A nanobody against a phage major tail protein

The starting design was a 124-residue nanobody, modelled with all three CDRs and part of its framework against the major tail protein of an uncultured Caudovirales phage. Every structure here is a model, and every reported effect on binding comes from calculation rather than experiment. Residues are numbered sequentially along each chain, not by an antibody scheme.

Target sequence: MSVICGAIASNILISCDTPMQGGTRDRAVIFNFDDISSLVFDAVNINTVEDIVLAAGKLAYQIDGKNNSIAPKASMVKVGFNNMFDHSVMMKGFDISPEIKEQLNSMKDGRFVIITENYFKGVAGNASFEIYGLTTGLEMSVLERDPNNADTQGAFDFTFTTINNKEPRLPNSLFITSYAASKAVVDSLL

Starting nanobody: QVQLVESGGGLVQAGGSLRLSCAASRRDPGLSLMAWFRQAPGKEREFVAKINWKKGRPTYGDSVKGRFTISRDNAEYLVYLQMDSLKPEDTAVYYCAAFVVRIEGGRIVNNVYWGQGTQVTVSS

Structure prediction before any mutation:
């Protein structure tokens, strides 16, 4: 893909009618990057995803957190002469059960995609859901537990990030027509 | 590579109907979306309609909503645009587009393929 050194082509406007609201819900949906069977981008806006379907017999999984325990982030980074993006999702304060340990052990070498939900909905829900690591996948970059850490209450901390291959764009919006329709796409993965 | 062949364009009087067809040259399992765009002389290409290939869900541009219908024959890799209540402002070259998603080199690639276009002329 040839990247044209950019120009601004439209206004970047601020709306008083939809004021920004920070933060993300303490719930994320995660699935294996390799399980994607079908992916539909918007025909005009390439950063918008309208549909995701996983391969037969494959599911996404819910990660529930507490007190801002799911912290997604994206930042621009320079890779050679190109501007690319790091996508990152930090998660903290999770259970230490043998079942959770087994899941974390199996995930340490995998590639994942994570969908988060913002408190800010945007117009008709078009800013609600964001997809981290869609193009290249996220890998577990941090997995640690300090039993004496008060911030995590002695639970696991882990971070998924674009370690080896950076993303070409900001995190995709997951949106088709409305918040309800978009939520239905997310829920169909579980 | 997917090649697209449009047909069904022509001259029609205002208030009339036309049906455009688009055939994909091969069956690509990565086909995710088929769409129609149009371009009138001196204007930019405008989104007309699209259909989620696997689920069959259609979406329309505001200027054609209620008058145009997109549909598909999933088995034959055909997409149609039924154009009713045509107006002179619908005059344009209509393009079929196919969106194909693949994983290449460990990353997702979304490719767009275009047909050559078919002329629709709506006379008053």
């Amino acid at each position: 893909m040839s990247v044209i050194c950019g120009a601004i082509a439209s206004n970047i406007l601020i709306s008083c009618d939809t004021p920004m609201q920070g933060g993300t819900r303490d719930r994320a949906v995660i699935f294996n990057f390799d399980d994607i069977s079908s992916l539909v981008f918007d025909a005009v806006n390439i950063n918008t995803v309208e549909d995701i379907v996983l391969a037969a017999g494959k599911l996404a999984y819910q990660i529930d957190g507490k007190n801002n325990s799911i912290a997604p982030k994206a930042s621009m980074v320079k890779v050679g002469f190109n501007n690319m993006f790091d996508h990152s999702v930090m998660m903290k304060g999770f259970d230490i059960s043998p079942e959770i340990k087994e899941q974390l052990n199996s995930m340490k070498d995998g590639r994942f995609v994570i969908i988060t939900e913002n408190y800010f909905k945007g117009v008709a829900g078009n800013a609600s859901f964001e997809i981290y690591g869609l193009t290249t996948g996220l890998e577990m970059s941090v997995l640690e537990r300090d039993p004496n850490n008060a911030d995590t209450q002695g639970a696991f901390d882990f971070t998924f990030t674009t370690i080896n291959n950076k993303e070409p764009r900001l995190p995709n919006s997951l949106f088709i027509t409305s918040y309800a329709a978009s939520k239905a796409v997310v829920d169909s993965l579980l | 590579q997917v090649q697209l062949v449009e047909s069904g364009g022509g001259l029609v009087q205002a208030g009339g109907s036309l049906r455009l067809s688009c055939a994909a040259s091969r069956r690509d399992p990565g086909l995710s979306l088929m769409a129609w765009f149009r371009q009138a002389p001196g204007k930019e290409r405008e989104f007309v309609a699209k259909i989620n290939w696997k689920k069959g869900r259609p979406t329309y541009g505001d200027s054609v909503k209620g008058r145009f219908t997109i549909s598909r024959d999933n088995a034959e890799y055909l997409v149609y645009l039924q154009m009713d209540s045509l107006k002179p402002e619908d005059t344009a070259v209509y393009y079929c587009a196919a969106f194909v998603v693949r994983i290449e080199g460990g990353r997702i690639v979304n490719n767009v393929y275009w047909g050559q276009g078919t002329q629709v002329t709506v006379s008053s």

The nanobody sat across a target strand and the loop that follows it. From CDR1, Ser32 and Leu33 lay against the target's Val40, with Leu33 also reaching Ala43, while framework Phe37 touched Val44. CDR2 supplied charge: Lys50 formed salt bridges with the target's Asp42 and Glu50, Lys55 formed one with Asp51, and Asn52 hydrogen-bonded to that same aspartate. In CDR3, Phe99 rested on the target's Ala43, Val101 on Leu39 and Phe41, and Asn110 on Phe41. The nanobody's Ile108 nestled among target residues Phe33, Leu39, Phe41 and Thr135, making a backbone hydrogen bond with the threonine. Each variant was built on, and compared with, the best design so far, called the reference.

Under N110Q, predicted binding to the target was far better. The CDR3 asparagine had packed on the target's Phe41, and the glutamine kept that partner, while framework Phe47 gained a contact with target Val44. The extra methylene may have let the amide lie more comfortably against the aromatic ring, though so small a change in contacts hardly explains so large a gain. This variant became the reference.

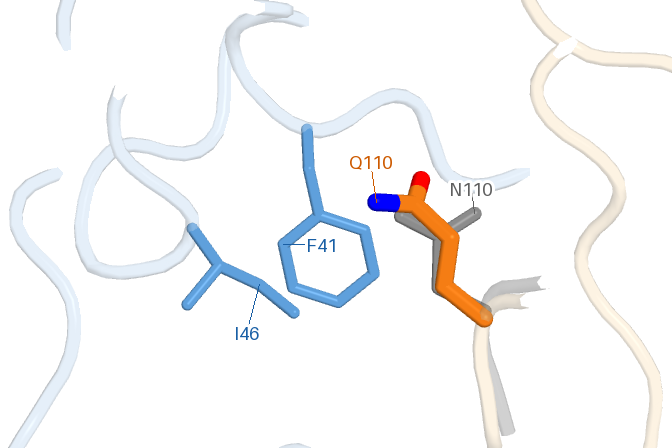
N110Q beside target Phe41 and Ile46, with the old side chain in gray, the new one in orange and the target's residues in blue. Here and below, any dashes link polar atoms that lie close in one sampled model; the text counts only contacts that most of the models share.

Following I108P, the nanobody was predicted to bind much more weakly. Ile108 had packed on the target's Phe33, Leu39 and Thr135 and paired backbone to backbone with Thr135; with proline, the model no longer placed the nanobody with confidence. Proline has no backbone NH, restricts the loop's shape and reaches less far, so it probably compromised both the pairing and the packing. The reference was unchanged.

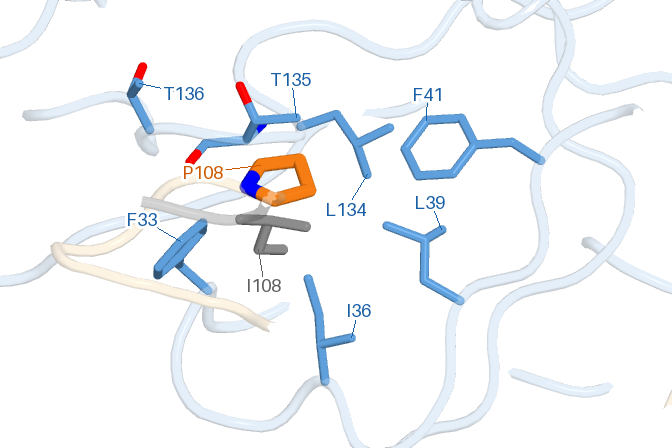
I108P laid onto the earlier design's pose, with target Phe33, Leu39, Phe41 and Thr135.

For the N52L+I108L variant, the computed strength of binding shrank sharply, and no reliable binding arrangement emerged. Leucine at CDR2 position 52 could not make the asparagine's hydrogen bond to target Asp51, and leucine at 108 moved the branch point of a side chain fitted against target Phe33 and Leu39. Either could have done the damage, and neither was kept.

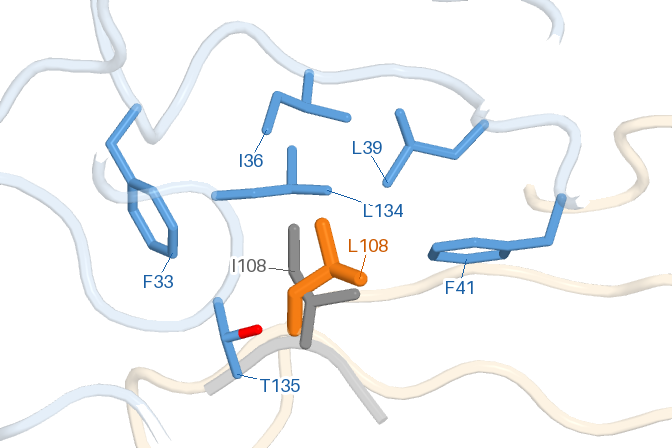
I108L among target Phe33, Ile36, Leu39 and Thr135.

With K54R+P58K made in CDR2, predicted binding went up. Lys54 had touched the target's Ser38, and the longer arginine spanned both Ser38 and Val53. Position 58 had no steady contact as either proline or lysine, and framework Phe37 lost its hold on target Val44. Arginine's broader reach is a plausible source of the gain, but removing a proline could also have altered the loop, so the credit cannot be assigned. Both mutations joined N110Q in the reference.

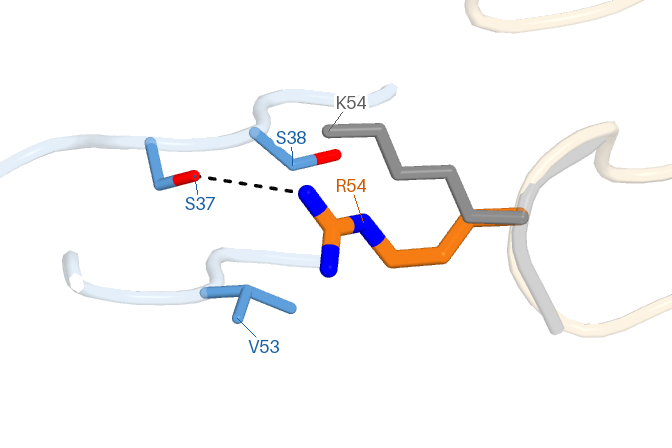
K54R beside target Ser37, Ser38 and Val53.

The F99L variant's predicted affinity sank far below that of the reference. Phe99, at the base of CDR3, had covered the target's Ala43, and with leucine the docking became uncertain. An alanine offers little surface of its own, so a broad ring may be needed to close the space around it. Phenylalanine stayed.

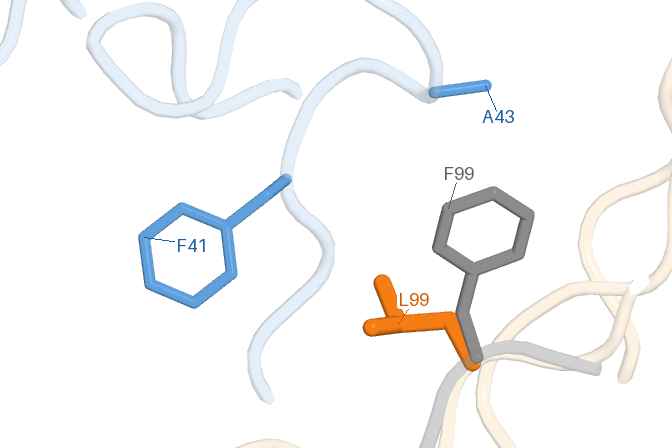
F99L laid onto the earlier design's pose, with target Phe41 and Ala43.

Put simply, V101L made the modelled nanobody stick much less tightly. Val101 in CDR3 had sat against the target's Phe41, and the leucine variant had no convincing pose. Both side chains are hydrophobic, which suggests that shape was the problem: a compact, beta-branched residue may fit beside that ring where a longer one does not. The mutation was dropped.

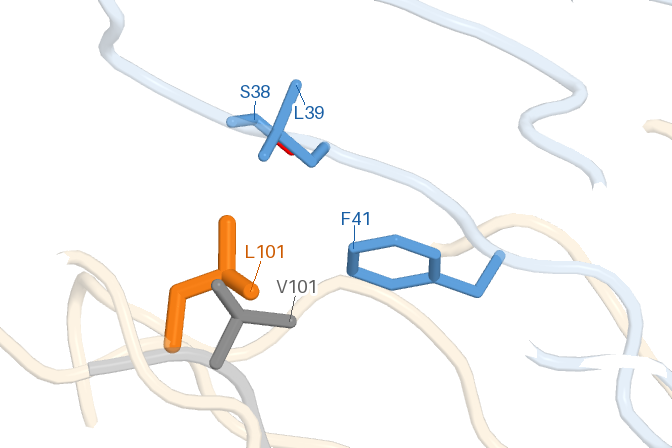
V101L with target Ser38, Leu39 and Phe41.

Under L33G+I108V, binding was predicted to be far worse, and the complex could not be modelled confidently. Glycine removed the CDR1 side chain that had bridged target Val40 and Ala43, while valine shortened the one lying against target Phe33, Leu39 and Thr135. Hydrophobic surface was thus taken from two places at once, and the share due to each is unknown. The reference stood.

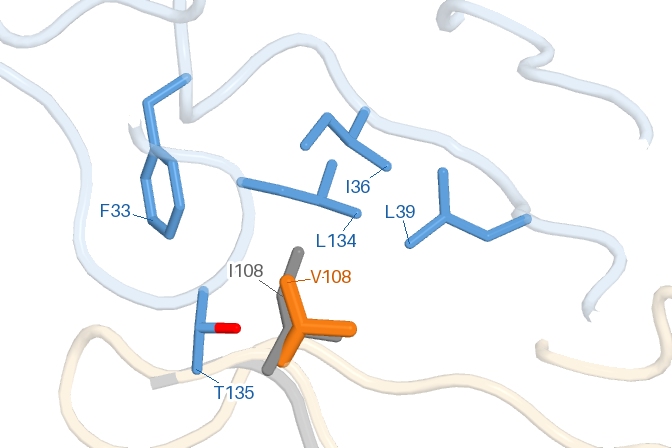
I108V among target Phe33, Ile36, Leu39 and Thr135.

Following L33I+F99L, the nanobody was expected to bind far more weakly, again without a dependable pose. Both original side chains had met the target's Ala43, and Leu33 had also met Val40. Since F99L alone had caused a large loss, this pair says little about isoleucine at 33, except that it did not compensate. Neither mutation was carried forward.

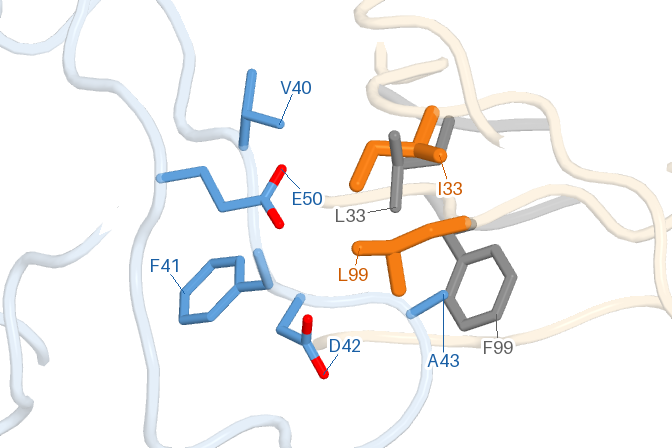
L33I+F99L with target Val40, Phe41, Asp42 and Ala43.

For the L33V variant, predicted binding strength fell steeply. Valine still touched the target's Val40 but no longer reached Ala43, and the surrounding contacts shifted. The nanobody's Ser32 traded its packing on Val40 for a hydrogen bond to the Leu39 backbone, Lys50 traded its Asp42 salt bridge for one to the Phe41 backbone, and Phe47 left Val44. Asn52, whose bond to target Asp51 had lapsed in the reference, regained it. These hydrogen bonds evidently did not repay the losses, and leucine's length seems to help seat this part of the interface. Leu33 was retained.

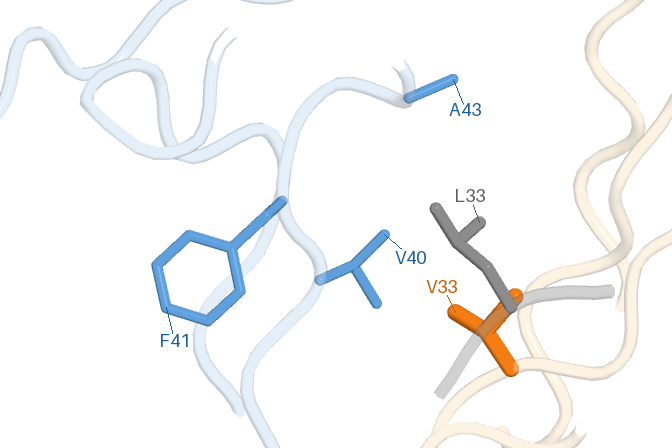
L33V with target Val40, Phe41 and Ala43.

When F99S was made, computed binding went down a long way. Serine replaced the ring over target Ala43 with a small polar group, and the model failed to settle on a pose. Together with the leucine result, this suggested that position 99 needs a large, probably aromatic, side chain. The reference remained as it was.

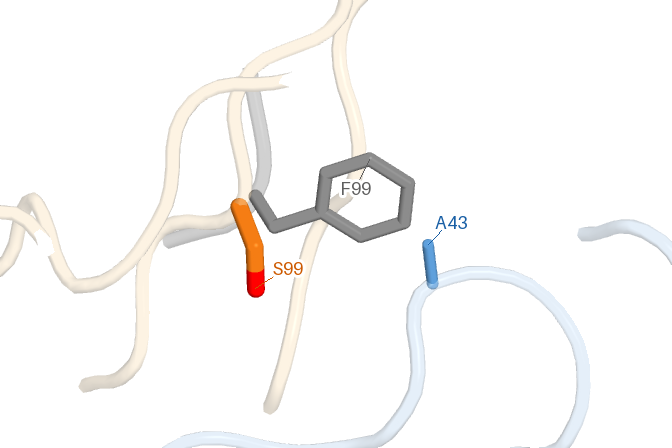
F99S beside target Ala43.

The R54S+I108H variant's predicted affinity fell below that of the reference. Ser54 only grazed the target's Ser38 and lost arginine's contact with Val53. His108 kept the backbone bond to target Thr135 and the packing on Phe33 and Leu39, gave up packing on Thr135, and added a contact with Ile36 and a hydrogen bond to the Leu134 backbone. Elsewhere, the nanobody's Asn52 regained Asp51 and Phe47 lost Val44. The site could apparently accommodate histidine, but whether it helped or hurt cannot be separated from the shortening at 54. Both were set aside.

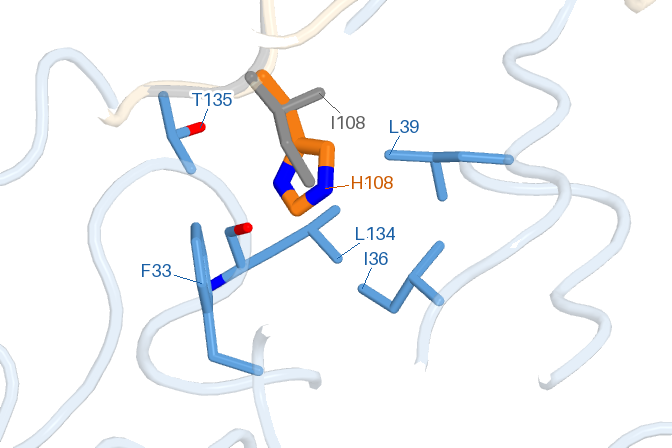
I108H among target Phe33, Ile36, Leu39, Leu134 and Thr135.

In short, Q110N made the nanobody stick far less tightly in the prediction. This reversion shortened the side chain lying on target Phe41 and left the placement in doubt, although the starting design had held a pose with asparagine there. The result supported the idea that glutamine's extra length mattered, even with the CDR2 mutations present. Gln110 stayed.

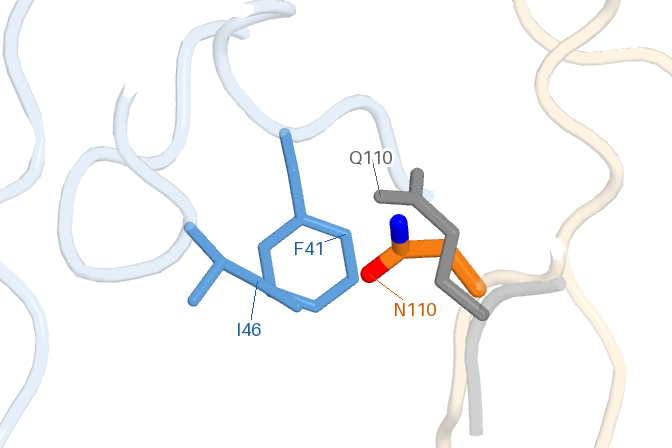
Q110N laid onto the earlier design's pose, with target Phe41 and Ile46.

Under R57Y+V101Y, modelled binding was far worse, with no trustworthy arrangement of the two chains. Arg57 in CDR2 had packed on the target's Ile176, and Val101 on Phe41. Crowding by tyrosine at 101 would agree with the leucine result, but the mutation at 57 may have contributed too. The pair was discarded.

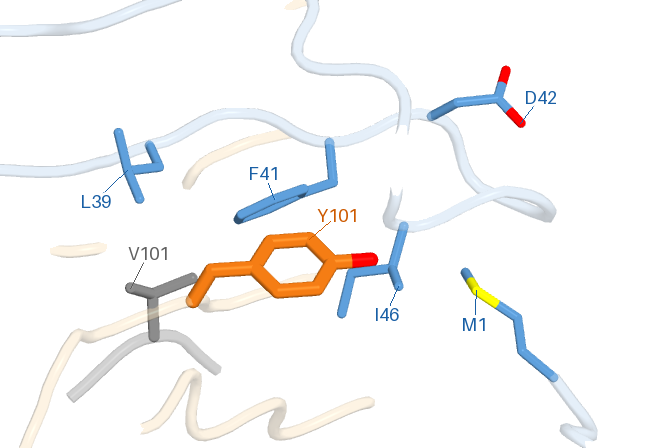
V101Y with target Leu39, Phe41, Asp42 and Ile46.

Following I103R, the nanobody was predicted to bind more strongly. Ile103 in CDR3 had made no lasting contact with the target. Arginine reached a short target helix, packing on Phe33 and Asp34, forming a salt bridge with Asp34, and hydrogen-bonding to the backbones of Phe33 and Ile36. Nearby, the nanobody's Ile108 gained a contact with Ile36. A long, positive side chain with several hydrogen-bond donors seems well matched to this acidic patch and its backbone carbonyls. The variant became the reference.

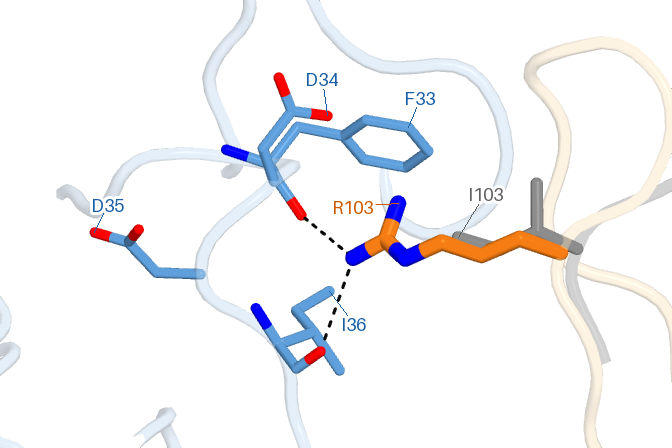
I103R with target Phe33, Asp34, Asp35 and Ile36.

For the Q110E variant, the expected strength of binding dropped sharply. Glutamate packed on target Phe41 just as glutamine had, so the contacts do not explain the loss. The two are nearly the same size, which points to the cost of placing a negative charge against an aromatic ring on an already acidic surface. Glutamine was kept.

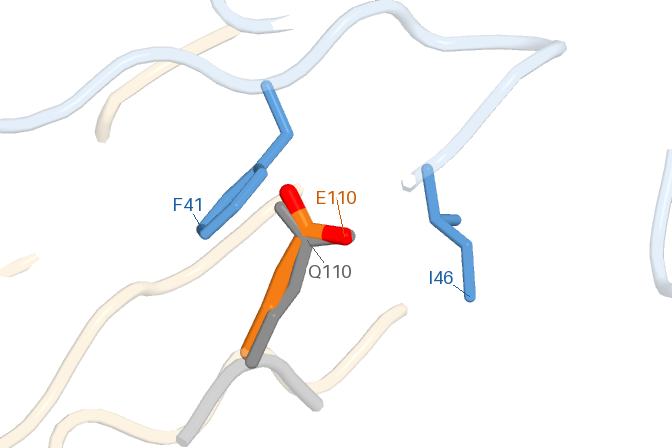
Q110E beside target Phe41 and Ile46.

The best design overall carried K54R+P58K+I103R+N110Q and was predicted to bind far better than the start. In its confidently modelled interface, the framework also took part, with Phe37 and Arg45 touching the target's Met1 and Phe47 lying on Ala43 and Val44.

Final nanobody: QVQLVESGGGLVQAGGSLRLSCAASRRDPGLSLMAWFRQAPGKEREFVAKINWRKGRKTYGDSVKGRFTISRDNAEYLVYLQMDSLKPEDTAVYYCAAFVVRREGGRIVQNVYWGQGTQVTVSS

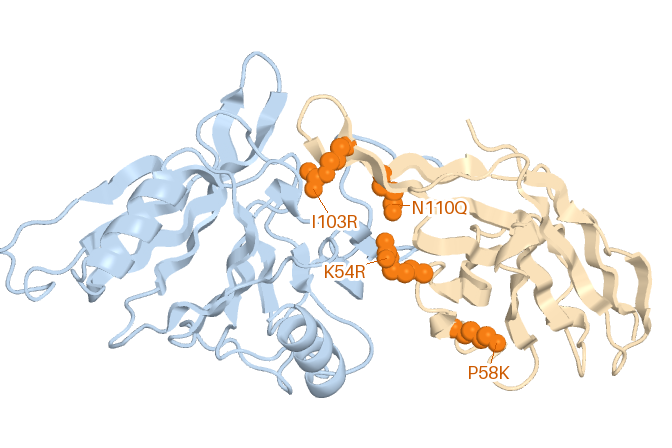
The final complex, with the target in pale blue, the nanobody in pale orange and the side chains that differ from the start as orange spheres.

The predictions favor a closely fitted hydrophobic center over the target's Leu39 to Val44. On the nanobody, that means leucine at 33 to span Val40 and Ala43, a large ring at 99 over Ala43, compact valine at 101, and long, neutral glutamine at 110 against Phe41. Position 108 is best left as isoleucine, packed among the target's Phe33, Ile36 and Leu39 with its backbone free to pair with Thr135. Around this center the models favor positive side chains, most clearly Arg103 at the target's Asp34. Lys50 and Lys55 met the acids Asp42, Glu50 and Asp51 but were never varied, and Arg54 was tested only alongside other mutations. The predictions argue against smaller residues at 33 or 99, larger ones at 101, proline at 108, and a shorter or negatively charged side chain at 110.